Interviewer: The starting design is a 73-residue minibinder against a SHOCT domain-containing protein from Cyanophyceae.

The target sequence, possibly a single domain, is: MERYQPNATPLTEADKAELQRLKQILERAVADGVLTAEEMTQIKRQINADGKVTFEELELYRQLVQEKINEGILVREIT

The starting binder is: PSDEERETMAKMEIAAGILFSDDEAREIARRAGSARAFTRLFGEQAERDGMSPLMRSAHDIMLRMLRDVEAAQ

How does it sit?

Designer: The structures and every verdict on binding are computed predictions, not measurements. The binder leans on the target with helices 1 and 4. On helix 1, K11, I14 and A15 gather around target L58. K11 also forms a salt bridge with target E59, I14 reaches target Y61 and R62, the G17 backbone hydrogen-bonds to target K44, and I18 meets target I47.

On helix 4, L54, S57 and A58 lie along the target loop around V53, with S57 hydrogen-bonding to that valine's backbone. Binder I61, R64 and M65 surround target F55.

Interviewer: What does the substitution E7R do?

Designer: The mutant scores level with the start, which remains the incumbent, our best design so far. On helix 1, E7 has no lasting contact. Arginine reaches target R62 but puts two positive charges together, so the added contact and the repulsion may cancel.

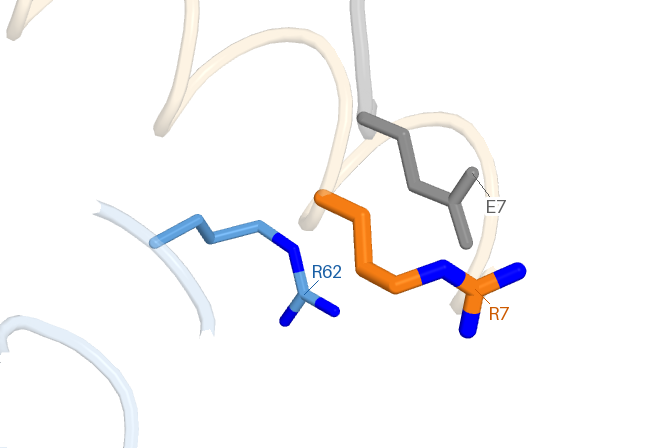
E7R beside target R62, with the old side chain gray, the new one orange and target residues blue. Only one of the repeated predictions is pictured each time, with dashes for its possible hydrogen bonds; the text counts only contacts that most of the models share.

Interviewer: And I18L+I61L?

Designer: It outperforms the start in silico and becomes the incumbent. L18 keeps target I47 and adds Y61, while L61 keeps target V53, T54 and F55 and adds L58. Target F55 also trades binder R64 for K11. Leucine branches farther from the backbone than isoleucine, which may suit this hydrophobic surface, though neither substitution can take the credit alone.

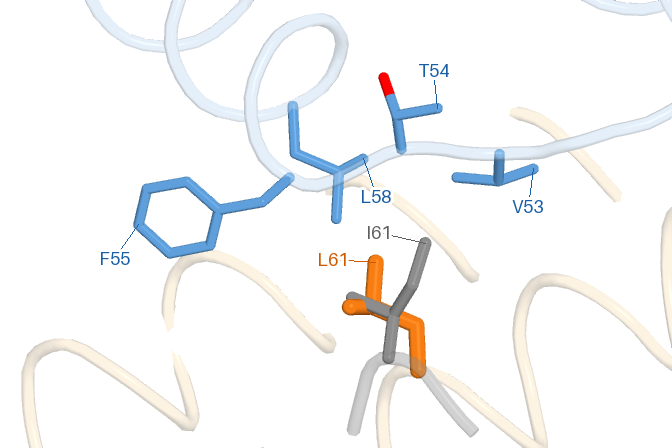
I61L with target V53, T54, F55 and L58.

Interviewer: How does K11A fare?

Designer: It scores below the incumbent, so K11 stays. Alanine still touches target F55, but the salt bridge to target E59 disappears, and binder I14 loses target R62. That bridge seems worth the cost of holding lysine near the positive target R62.

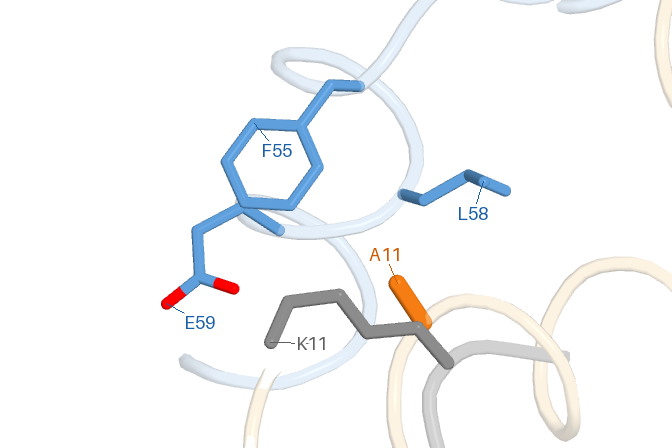
K11A with target F55, L58 and E59.

Interviewer: What about its neighbor, with A10E?

Designer: This mutant scores above the incumbent and replaces it. Alanine makes no consistent contact, whereas glutamate extends from helix 1 to lie against target R62 and Q66, forming a salt bridge with the arginine and a hydrogen bond with target N70. A longer, acidic side chain plausibly complements this polar patch.

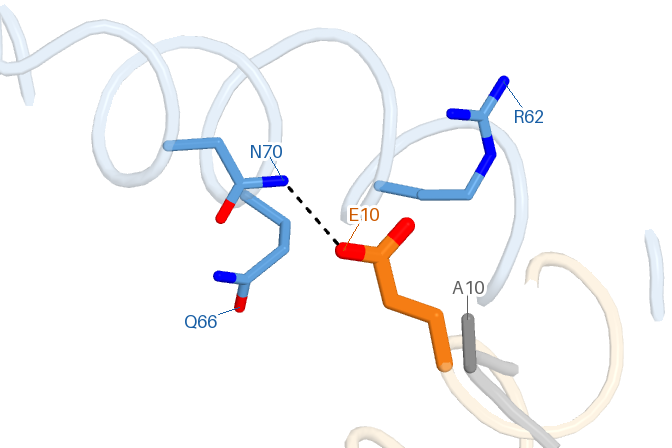
A10E with target R62, Q66 and N70.

Interviewer: What happens with K11W+M65K?

Designer: It underperforms badly in silico and is dropped. Tryptophan still covers target F55 and L58 but cannot pair with target E59, and the salt bridges from binder E10 to target R62 and binder D22 to target R76 also go. On helix 4, K65 still meets target F55, but brings a charge beside the ring. Either substitution could be responsible.

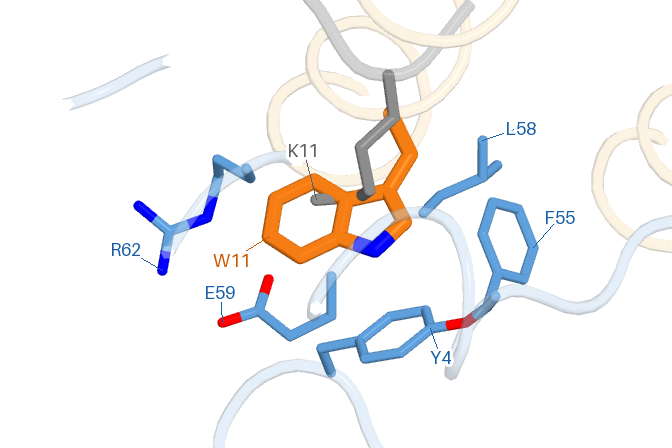
K11W with target Y4, F55, L58, E59 and R62.

Interviewer: And H59W+M65L?

Designer: It scores far below the incumbent, which stands. Neither histidine nor tryptophan at binder position 59 engages the target steadily, and L65 touches target F55 as methionine does. Binder K11 loses that ring, but the contacts hardly explain so large a drop or say which substitution causes it.

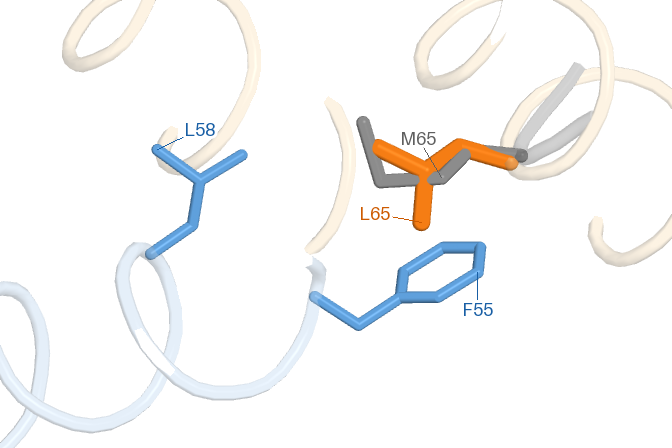
M65L with target F55 and L58.

Interviewer: How about S57W+A58M?

Designer: The pair underperforms by a wide margin in silico, and neither is kept. W57 still touches target K52 but gives up serine's hydrogen bond to the target V53 backbone, while M58 stays against that valine. The binder shifts, and its L54 leaves target N48, G51 and K52. The likely reading is that this much bulk cannot fit so close to the loop.

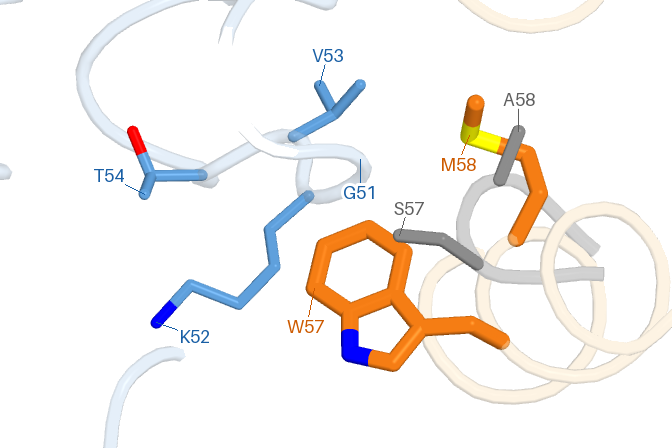
S57W+A58M with target G51, K52, V53 and T54.

Interviewer: What does L61M do?

Designer: It scores far below the incumbent, so leucine stays. Methionine meets the same target residues, V53, T54, F55 and L58. Elsewhere, binder A58 loses target V53, binder K11 loses target F55, and binder E10 loses its bridge to target R62. Side-chain shape here may govern how both helices settle, making hydrophobicity alone insufficient.

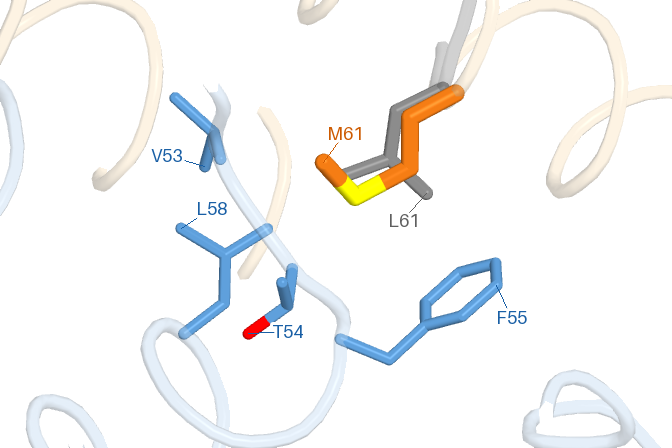
L61M with target V53, T54, F55 and L58.

Interviewer: And E10Y+I14Y?

Designer: This mutant heavily underperforms in silico and is set aside. In the incumbent, E10 pairs with target R62, and I14 nestles against target L58, Y61 and R62. The mutant cannot be placed reliably on the target, so its contacts are unknown. Crowding by two large rings a helical turn apart is only a guess.

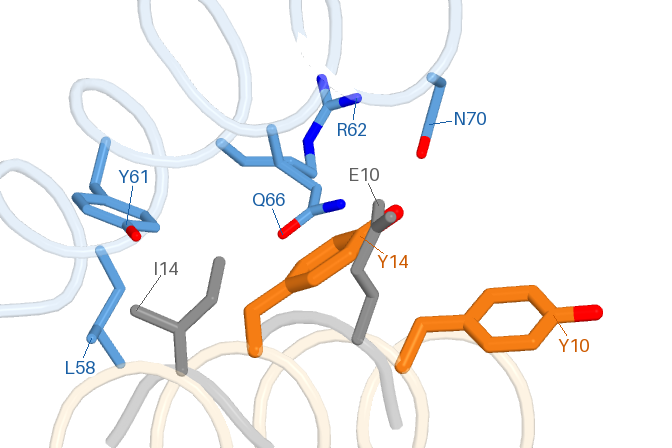
E10Y+I14Y with target L58, Y61, R62, Q66 and N70.

Interviewer: How does T8V compare?

Designer: It outperforms the incumbent in silico and is carried forward. Threonine has no stable partner, but valine, similar in size and nonpolar, rests against target Y4 in the N-terminal loop. Binder E4 and M65 join it there, and binder L18 picks up target Y61. E10 on the binder loses its bridge to target R62 and its hydrogen bond to target N70, so the new packing apparently outweighs those links.

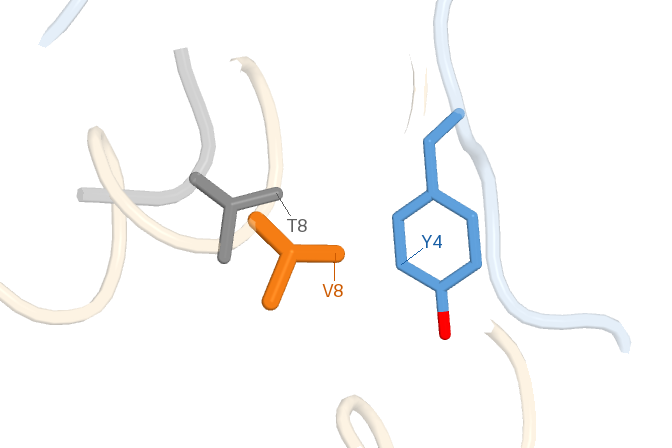
T8V with target Y4.

Interviewer: What about L18F?

Designer: It scores about the same, and L18 is retained. Leucine touches target I47 and Y61, and phenylalanine additionally reaches target M40, I43 and L58. There seems to be room for a ring, but wider contact brings no predicted gain.

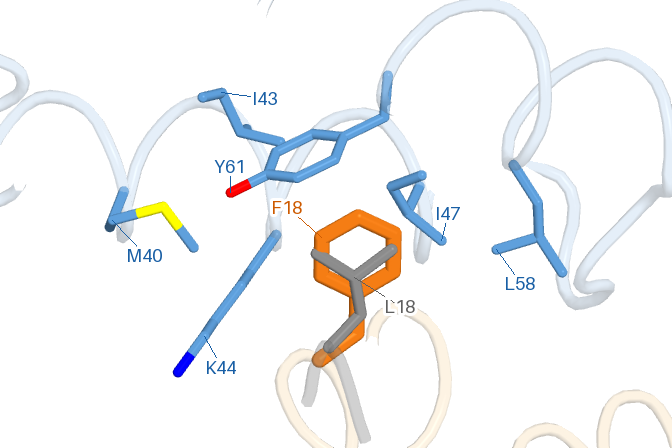
L18F with target M40, I43, K44, I47, L58 and Y61.

Interviewer: And E4L+E7R?

Designer: The mutant roughly ties with the incumbent and is not adopted. L4 lies against target Y4 as glutamate does. Binder E7 by now bridges to target R3 and hydrogen-bonds to the target Y4 backbone, and arginine gives up both, while binder M65 gains target P6. Those polar links may matter little, or their loss may be offset.

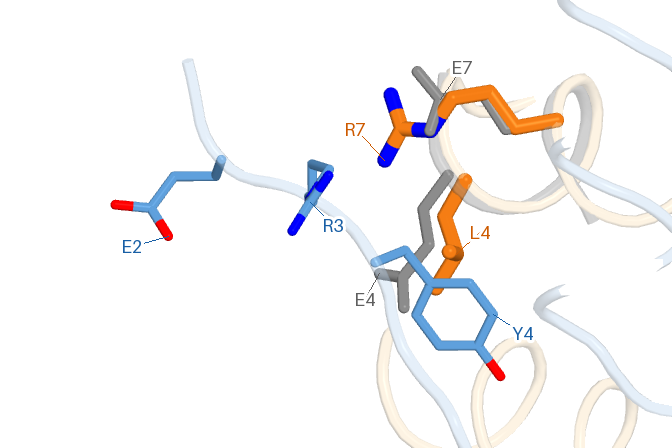
E4L+E7R with target E2, R3 and Y4.

Interviewer: What happens with D68E?

Designer: It underperforms in silico, so D68 stays. Late in helix 4, aspartate touches target Y4 and hydrogen-bonds to it, whereas glutamate only grazes target Q5. Binder E4 and V8 also lose the tyrosine, and binder E7 loses its bridge to target R3. With the charge unchanged, the extra length probably unsettles this cluster.

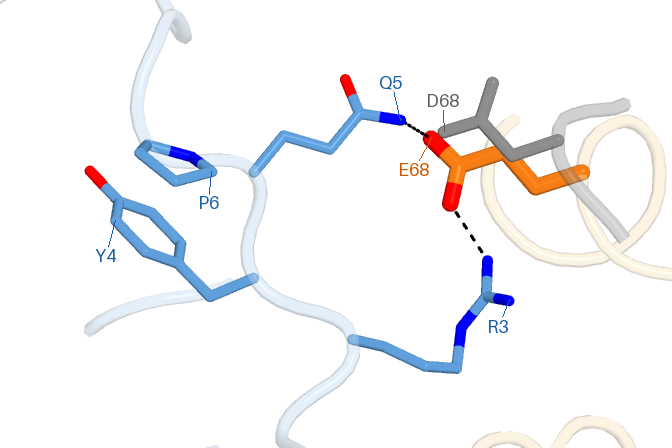
D68E with target R3, Y4, Q5 and P6.

Interviewer: How about R64L?

Designer: It scores far below the incumbent and is discarded. This helix 4 arginine only brushes target Y4, and leucine makes equally faint contact with target Y4, P6 and N7. Binder E4 loses the tyrosine, but the size of the drop is largely unexplained.

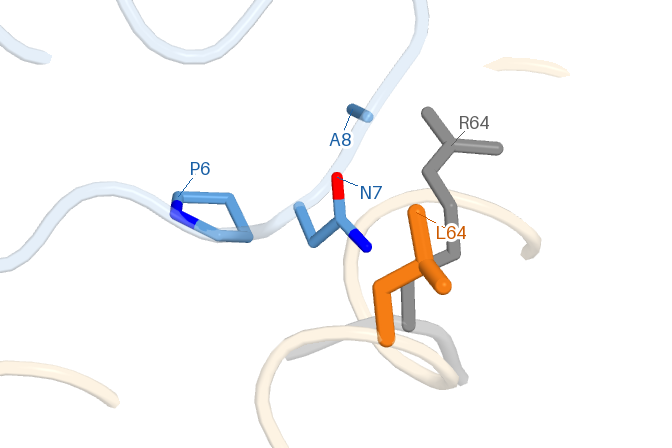
R64L with target P6, N7 and A8.

Interviewer: And D3R+L54A?

Designer: It scores above the incumbent and takes its place. Early in helix 1, D3 has no regular partner, while arginine reaches target M1. On helix 4, A54 keeps target N48 and G51 but releases K52 and V53. Binder P53 now meets target G51, and target V53 gains binder S57 while losing L61. A smaller residue may let the loop settle closer, although the two substitutions' effects are not separated.

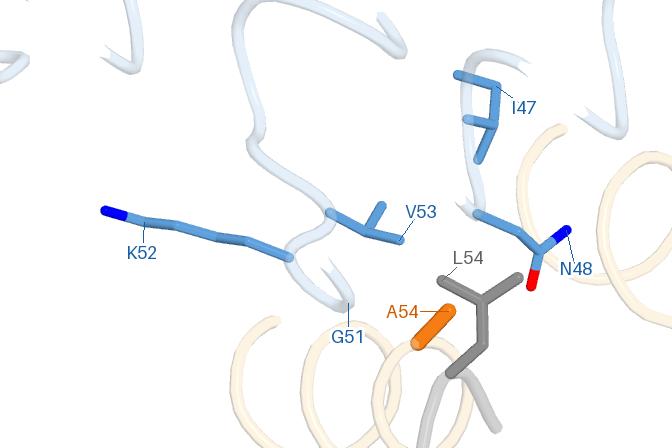
L54A with target I47, N48, G51, K52 and V53.

Interviewer: What does D22E do?

Designer: It scores on a par with the incumbent, which stays. Aspartate on helix 2 forms a salt bridge with target R76, and glutamate holds no lasting contact, suggesting that this bridge contributes little.

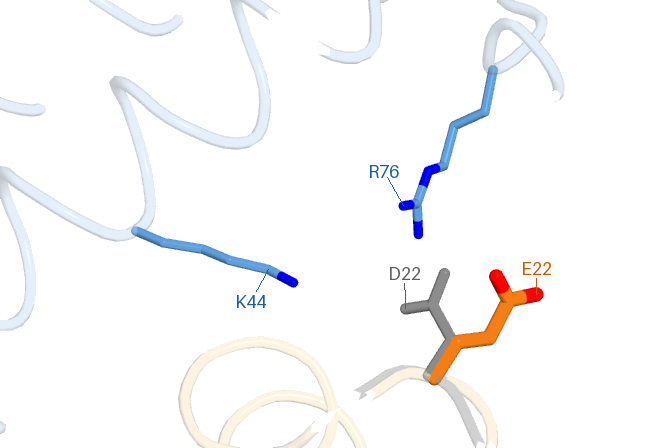
D22E with target K44 and R76.

Interviewer: And R3L on the binder?

Designer: It comes out about even, so arginine is kept. Both side chains lie against target M1, a contact that apparently needs no positive charge.

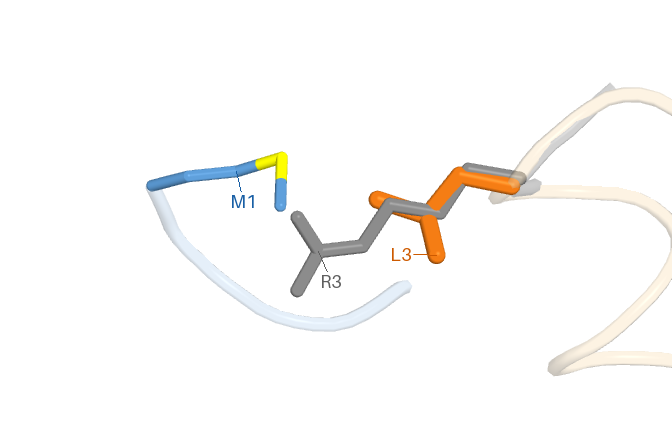
R3L with target M1.

Interviewer: How does E4L+A29E fare?

Designer: It roughly matches the incumbent in silico and is not carried forward. Binder position 4 touches target Y4 with either side chain, and position 29 on helix 2 has no steady partner either way. Binder L61 loses target T54 without evident cost.

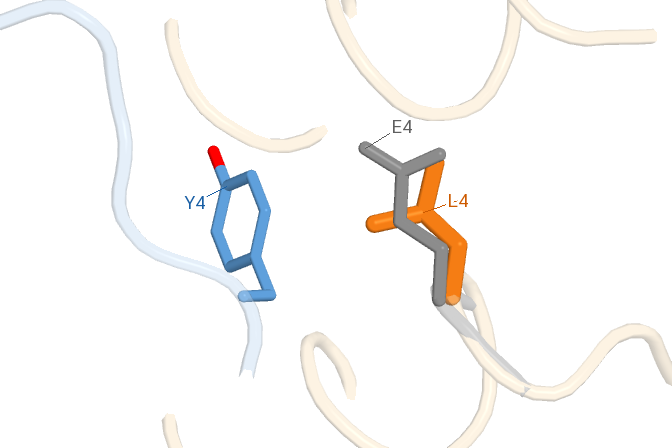
E4L with target Y4.

Interviewer: Which design is best overall?

Designer: The one carrying D3R+T8V+A10E+I18L+L54A+I61L. It scores far above the start, and its interface is predicted with confidence.

Its sequence is: PSREEREVMEKMEIAAGLLFSDDEAREIARRAGSARAFTRLFGEQAERDGMSPAMRSAHDLMLRMLRDVEAAQ

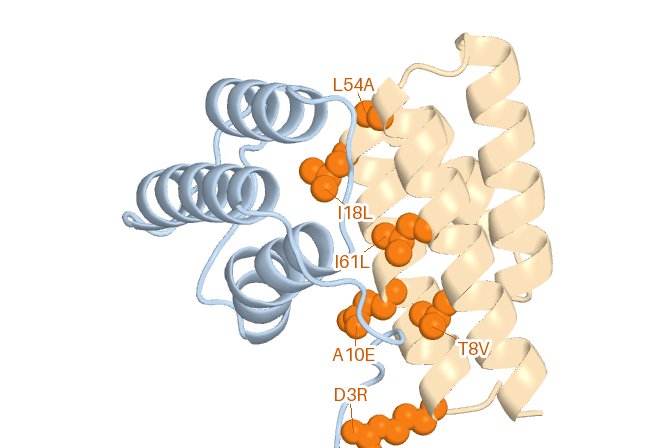
The final complex, with the target pale blue, the binder pale orange and side chains that differ from the start as orange spheres.

Interviewer: So what does this target want from a binder?

Designer: The predictions favor a well-fitted hydrophobic center over target I47, F55, L58 and Y61, supplied by binder I14, A15, L18, L61 and M65. Position 18 accepts phenylalanine, while position 61 strongly prefers leucine to methionine. Beside that center, they favor binder K11 facing target E59, and binder E10 near the target's arginines, where it ends up touching R62 and bridging to R3.

Along the target loop around V53, they favor small binder residues: A54, A58 and the hydrogen-bonding S57. Around target Y4, they favor binder V8 and the short acid D68. Binder positions 3, 4, 7 and 22 tolerate the alternatives tried in the tied mutants.

They argue against removing binder K11, lengthening D68 or putting leucine in place of R64, however slight its contacts look. Bulk at 57 and 58, tyrosines at 10 and 14, and replacements for M65 are also best avoided, though that evidence comes only from paired substitutions.